A nanobody against a Pseudomonas DUF3077 protein

A glutamate sits on a helix with an isoleucine one turn behind it and an arginine one turn ahead, so a binder approaching it meets both charge and hydrocarbon. It belongs to our target, a DUF3077 domain-containing protein from Pseudomonas.

Here is the target: MHAKHLAISGDRTGAIAQWELILRDEAALLENPGRHHKTLLIQAHTLHRLHLITRDDLSDLLEQADGALAYAVEALIDCHSGDQAG

And here is the starting nanobody: DVQLVESGGGLVQPGGSLRLSCVASGFIFRISNMGWVRQAPGKGLEWVSDIRLSGTANYADSVKGRFAISRDNAKNTLYLQMNRLKPEDTAVYYCARHSLVGKRYSPEGYEIAGQGTQVTVSS

Here is the predicted structure of the unmutated complex.
């Protein structure tokens, strides 16, 4: 038989939950969209490399990360149109 | 906080139609995978349908061909068009946000935050 008795869904579940919390953190996203996006991408690929998620799962995560970046860029363009920060 | 407000339920005869709505706030709706789950009297939760942020929709076999899920990201609103309703569709219907930790096609993968809307199909 094999690794079925080693169901580590807790570790997989925890890892995905942490990734999702980062995705959903709007304050962090808007503070620095590029860094937030890079963090999401790196961590998603790590989960796949570690076989904690499937290729289809990875595609879903990447789609959400790209959506969040697009949302943040549009929001900040509207907010920063008249603002020059030092 | 996440808020999901369902509406559009009611009493309808078999073969009738209803359109459910769910207005979302407190999270970034347009990047969320959303769905509907329902609870029939005295039963557990049942997954009905979901729609990805891309607009791709999936349905439980029991409703496929009769129900149509859709979303309007500009209004933060999720819809469920229910046609050819049957008595077995009688339930409280909940709008829900998909959690990546949960399974798809199962109520455990969805986060409910509203009171739901009652659909009663009575002959």
């Amino acid at each position: 038989m094999h690794a079925k008795h080693l169901a580590i869904s807790g570790d997989r579940t925890g890892a995905i939950a942490q990734w999702e919390l980062i995705l959903r953190d709007e304050a962090a996203l808007l503070e620095n969209p590029g860094r937030h996006h890079k963090t999401l991408l790196i961590q998603a690929h790590t989960l796949h490399r570690l076989h904690l998620i499937t290729r289809d799962d990875l595609s879903d995560l990447l789609e959400q990360a790209d959506g969040a970046l697009a949302y943040a860029v549009e929001a900040l363009i509207d907010c920063h149109s008249g603002d020059q920060a030092g | 906080d996440v808020q999901l407000v369902e509406s559009g339920g009611g009493l309808v005869q078999p073969g009738g139609s209803l359109r459910l709505s769910c207005v979302a706030s407190g999270f970034i709706f347009r990047i969320s995978n959303m769905g509907w789950v329902r609870q029939a009297p005295g039963k557990g939760l049942e997954w009905v349908s979901d729609i990805r942020l891309s607009g791709t929709a999936n349905y439980a076999d029991s409703v496929k061909g009769r129900f149509a899920i859709s979303r309007d990201n500009a209004k933060n609103t999720l819809y469920l068009q229910m046609n050819r309703l049957k008595p077995e569709d009688t339930a409280v219907y909940y709008c829900a946000r998909h959690s990546l930790v949960g399974k798809r096609y199962s109520p455990e993968g969805y986060e409910i935050a509203g009171q739901g809307t009652q659909v009663t199909v009575s002959s």

However reasonable they look, all the structures and binding effects here are computed, not measured. Numbering runs sequentially along each chain, without an antibody scheme, and every mutation is in the binder.

At the outset, binder I28 and R30 lie against target Y71, and binder I31 covers target L23, G67 and A68. Binder R52 and L53 meet the helix around target E63. The binder's third loop, including S99, L100 and V101, surrounds our glutamate, target E20. We compare each mutant with the current lead, the best design so far, beginning with this one.

The first mutant combines R30N, N33D and L100W, and it ranks far worse. No reliable pose emerges. The original leucine fits among target W19, E20, L61 and Q64, where tryptophan may be too bulky, but we cannot divide the blame among the mutations.

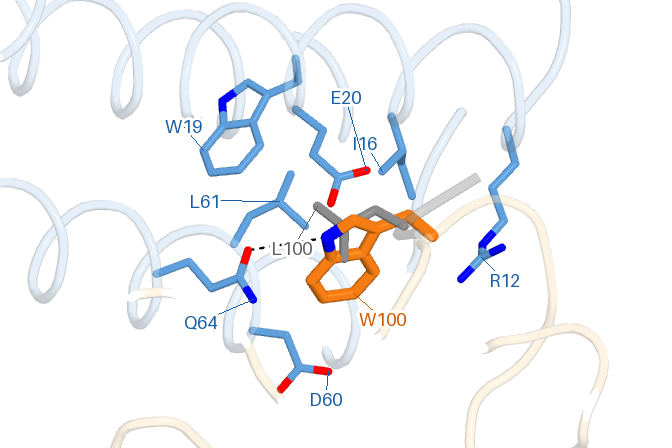
L100W near target W19, E20 and Q64, with the old side chain gray, the new one orange and target residues blue. Only one of the repeated predictions is pictured each time, with dashes for its possible hydrogen bonds; the description keeps to bonds found in a majority of the models.

With R30V, N33V and S99E, predicted affinity is lower. V30 still rests on target Y71, but the salt bridge to target E74 is gone. E99 loses serine's hydrogen bond to target E20, and the pose shifts. Repulsion between the glutamates is one possible contributor.

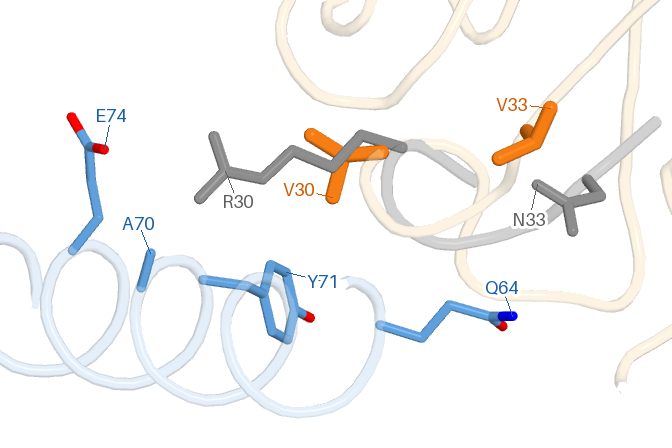
R30V and N33V with target Q64, Y71 and E74.

L100K alone is far inferior by the score. The binder cannot be placed with confidence, so we have no new contacts to inspect. Presumably a long, charged side chain is costly in the partly hydrophobic space that leucine fills, even with a glutamate nearby.

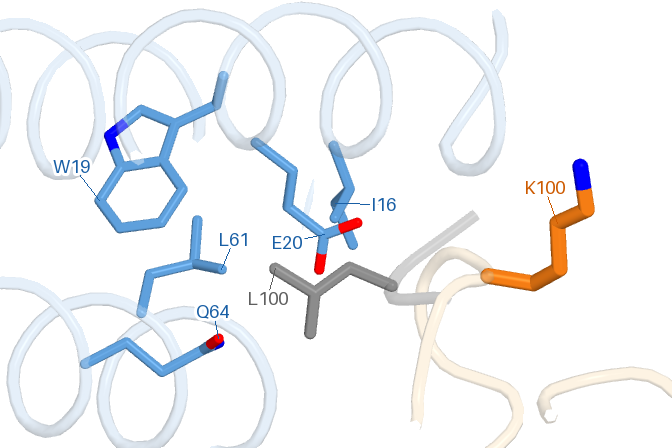
L100K among target W19, E20 and L61.

Next, L53T ranks worse. Leucine lies across target E63 and Q64, whereas the shorter threonine only grazes E63. Polar side chains have hydrocarbon stems, and leucine seems better shaped to cover these.

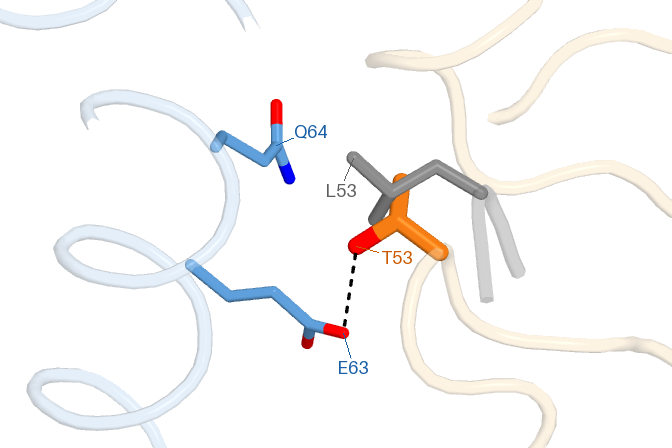
L53T beside target E63 and Q64.

S99N leaves predicted affinity about the same, and we keep serine. The hydrogen bond from this position to target E20 disappears, and the pose shifts, costing the loop backbone hydrogen bonds too. Meanwhile binder R97 gains a salt bridge to target E20, which may compensate.

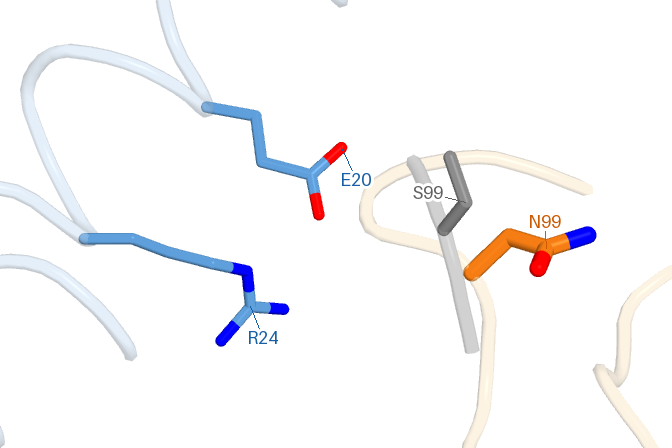
S99N with target E20 and R24.

The N33L mutant is inferior by the score. Either side chain only brushes target Q64, yet binder H98 and E111 lose their polar links to target R24, and binder S99 loses its bond to target E20. This suggests that N33 supports the interface indirectly.

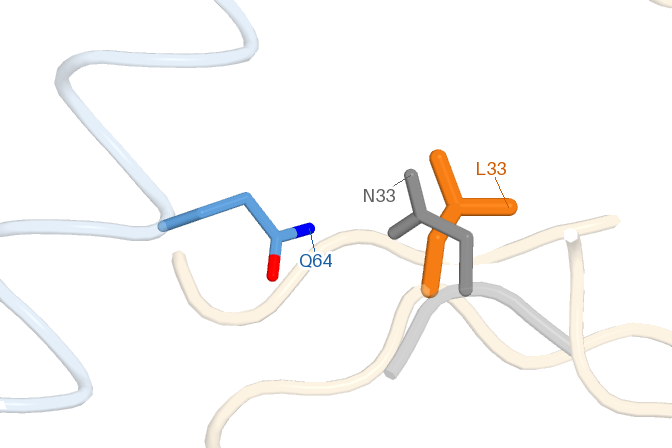
N33L near target Q64.

Together, L53H, S54H and S99N rank worse. None of the new side chains holds a steady contact with the target, so leucine's packing and the S99 hydrogen bond go unreplaced. Since S99N alone is neutral, suspicion falls on the histidines or on the combination.

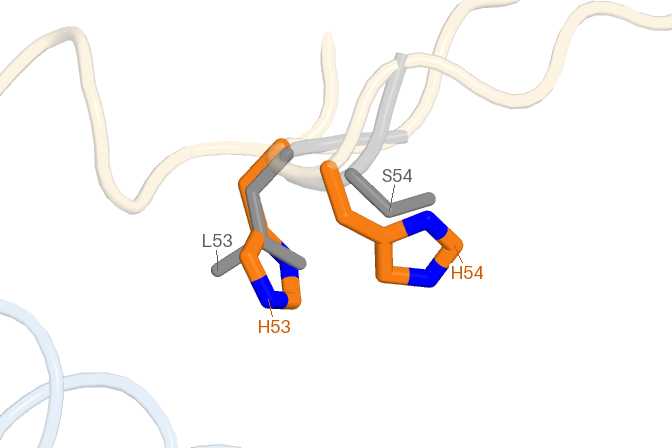
L53H and S54H, with the old binder overlaid on the new pose and no target residue near enough to draw.

Predicted affinity is lower for I28H. Isoleucine packs against target E26 and Y71, and histidine trades that for a hydrogen bond to E26. The pose moves, and binder I31 leaves target L23 and G67 for other partners. The new bonding apparently does not repay the disturbed packing.

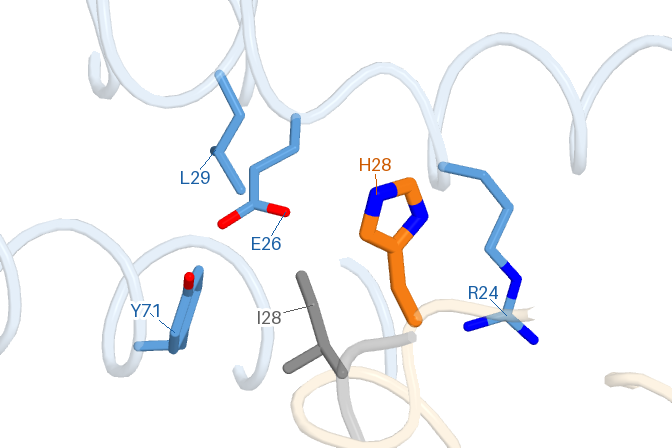
I28H with target E26, L29 and Y71.

R30L ranks worse. Leucine preserves the contact with target Y71 but cannot form arginine's salt bridge to target E74. The binder's third loop also loses hydrogen bonds to target E20 and R24, so the cost need not come from the missing charge alone.

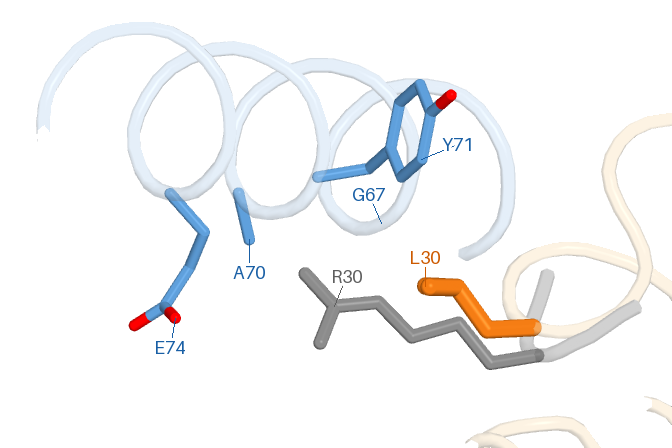
R30L beside target Y71 and E74.

The mutation V101F is inferior by the score. Valine sits on target T13, I16 and A17, while the larger ring keeps I16 and reaches target R12, I53, D57 and L61. Polar links to target E20 and R24 are lost, as though accommodating the ring unsettles the rest of the loop.

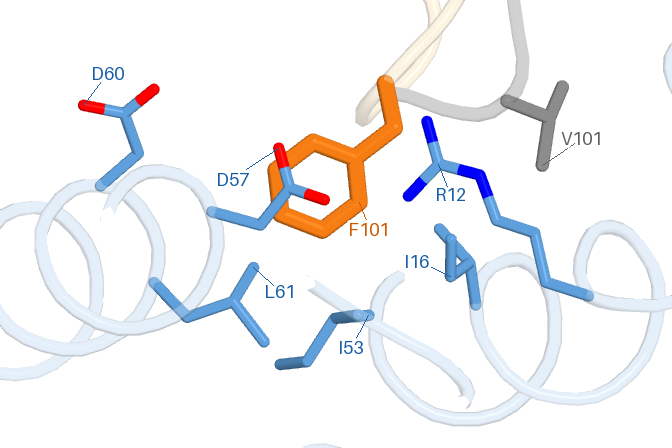
V101F near target I16, D57 and L61, with the old binder overlaid on the new pose.

S32A ranks better and becomes the current lead. Serine has no lasting target contact, and alanine merely skims target Q64. Next door, however, binder I31 gains a backbone hydrogen bond to Q64. Removing the hydroxyl may let this loop settle more favorably.

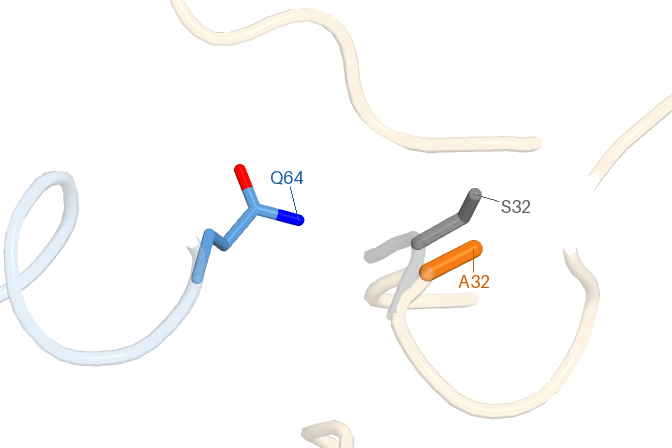
S32A near target Q64.

Adding L100N gives higher predicted affinity, so we carry it forward. Leucine's broad packing gives way to light contact with target I16 and E20, while binder S54 gains a hydrogen bond to target E63. These contacts do not readily explain the improvement.

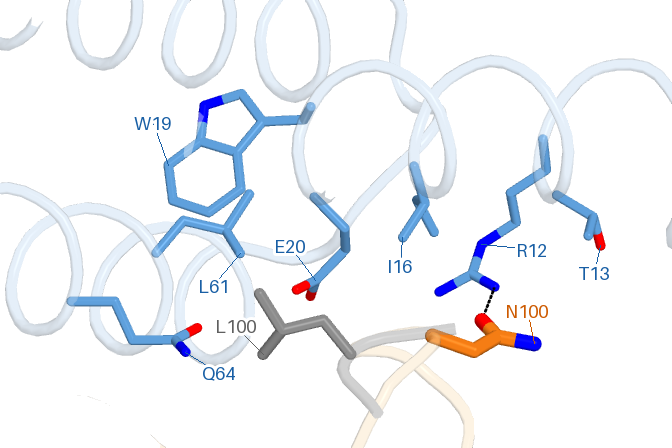
L100N among target I16, E20 and Q64.

L53F ranks far worse. Phenylalanine stays on target E63 but exchanges target Q64 for G67, and binder S54 loses its new hydrogen bond. With the smaller threonine also unfavorable, this position appears to depend on leucine's particular size and shape.

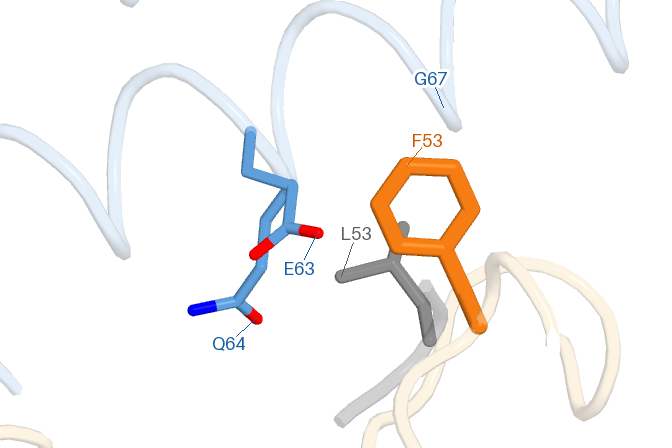
L53F against target E63, Q64 and G67.

The mutant carrying R30G, V101A and E111D is superior by the score, and all three mutations join the current lead. Glycine gives up target Y71 and E74. Valine, by now lying on target I16, D57 and L61, yields to an alanine that contacts target T13 and I16, and both A101 and N100 of the binder gain backbone hydrogen bonds to target R12. D111 retains the salt bridge to target R24, although it sits near the like charge of target E20. A closer fit of the loop may outweigh the losses, which include the binder's S54 and H98 hydrogen bonds, but no single mutation can take the credit.

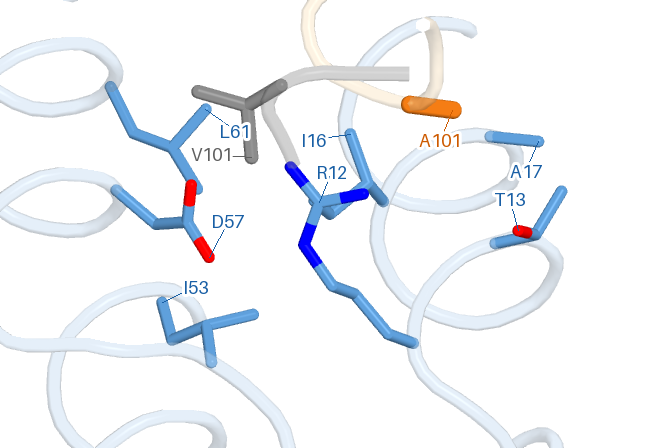
V101A with target R12, T13 and I16.

For S54T, H98T and S99M, predicted affinity is far lower. T54 adds packing against target E63, and position 98 remains marginal to target R24. Methionine drops serine's hydrogen bond to target E20, and binder D111 loses its salt bridge. Those polar losses plausibly contribute, though their effects are not separated.

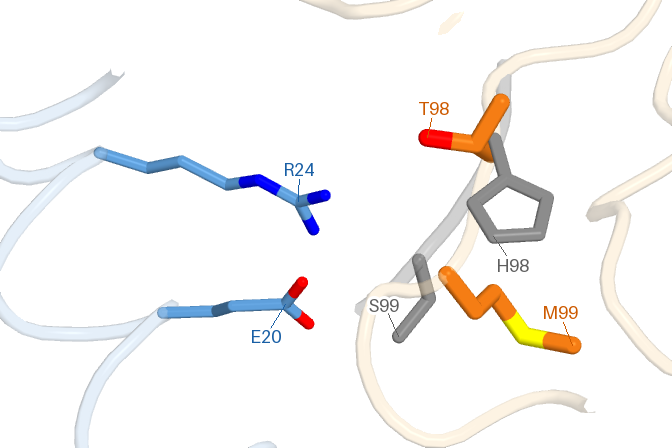
S99M and H98T near target E20 and R24.

N33S is far inferior by the score. Locally, only a glancing contact with target Q64 vanishes, but binder N100 and A101 lose their backbone bonds to target R12. As with leucine here, the changes appear in the third loop, which asparagine may help to position.

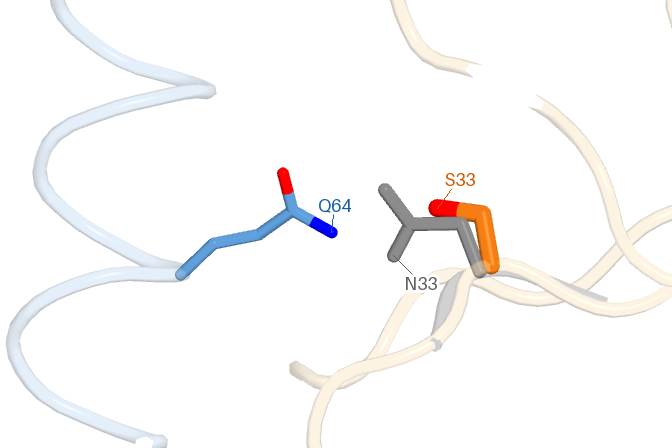
N33S beside target Q64.

With R52T, the design ranks worse. Arginine forms salt bridges with target D60 and E63, while threonine holds on to neither. A short, neutral side chain seems a poor substitute opposite this acidic patch.

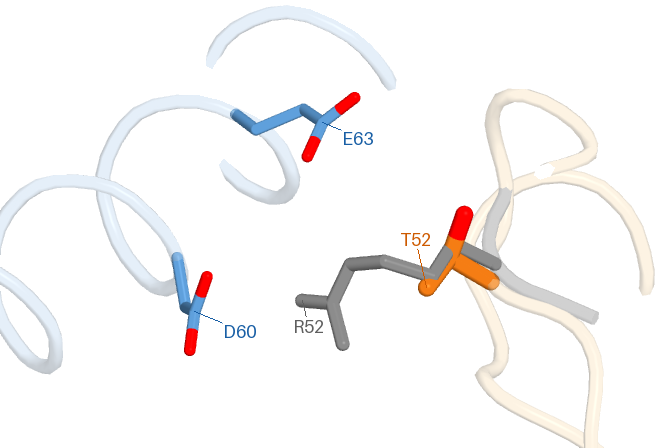
R52T opposite target D60 and E63.

Predicted affinity is far lower with N100P. In the current lead, asparagine is well engaged, with hydrogen bonds to target E20 and Q64, backbone bonds to target R12 and E20, and packing against target L61. Proline rests on target W19 and E20, with just a backbone bond to Q64. It lacks both the side-chain amide and a backbone NH, which probably prevents it from sustaining that network.

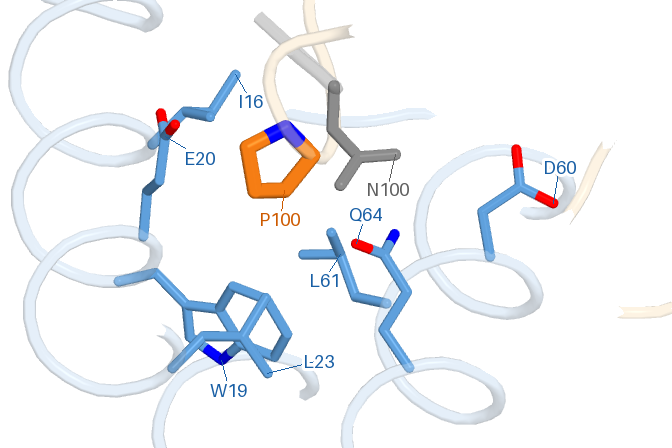
N100P among target W19, E20 and Q64.

N100L, which restores the starting residue, ranks far worse. Leucine packs against target W19, E20 and Q64 and keeps a backbone bond to E20, but asparagine's other hydrogen bonds go, as does the one from binder S99. In this background, compact polar bonding appears to be worth more than hydrophobic cover.

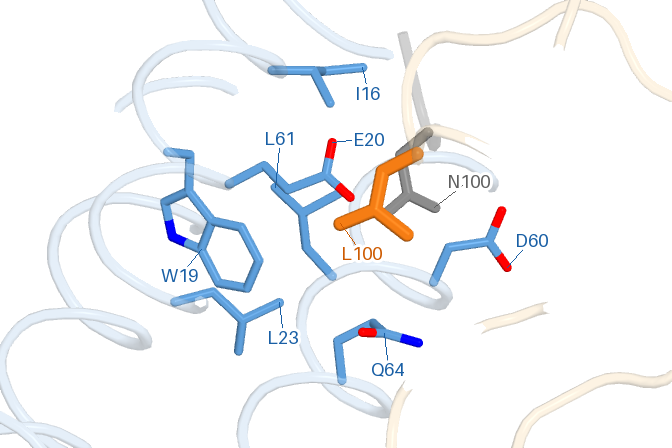
N100L among target W19, E20 and Q64.

The best design overall therefore carries R30G, S32A, L100N, V101A and E111D. It ranks far better than the start, and its interface is predicted with confidence.

Here is its sequence: DVQLVESGGGLVQPGGSLRLSCVASGFIFGIANMGWVRQAPGKGLEWVSDIRLSGTANYADSVKGRFAISRDNAKNTLYLQMNRLKPEDTAVYYCARHSNAGKRYSPEGYDIAGQGTQVTVSS

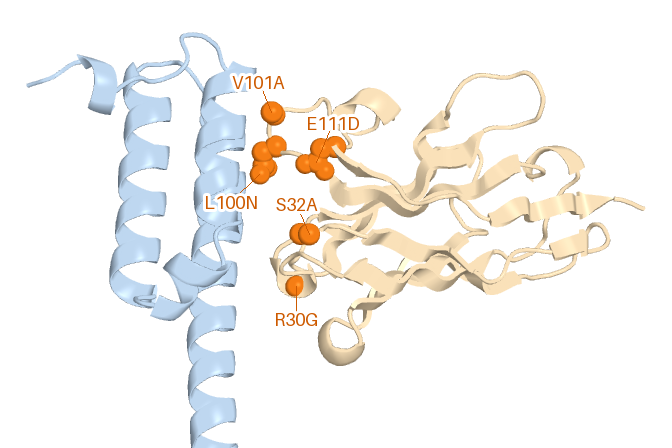
The final complex, with the target pale blue, the binder pale orange and side chains that differ from the start as orange spheres.

So what does this target want? Around target R12, E20 and Q64, the predictions favor a loop of compact residues that can hydrogen bond. Binder position 100 does best with asparagine, ahead of leucine, while lysine and proline fare badly. Position 101 suits something small, with alanine succeeding as part of a combination and phenylalanine falling behind valine. Serine at 99 bonds to target E20, though asparagine ties with it in the starting design, and an acidic residue at 111 pairs with target R24.

Elsewhere, the predictions favor binder R52 opposite target D60 and E63, and aliphatic packing from binder I28 and L53. Binder I31 packs as well, but is never varied. They also favor alanine at 32 and asparagine at 33, which hardly touch the target, while the salt bridge from position 30 can be spared in the final combination. The changes to avoid are a ring or a shortened side chain at 53, histidine at 28, loss of the arginine at 52, and replacing N33 just because it looks idle.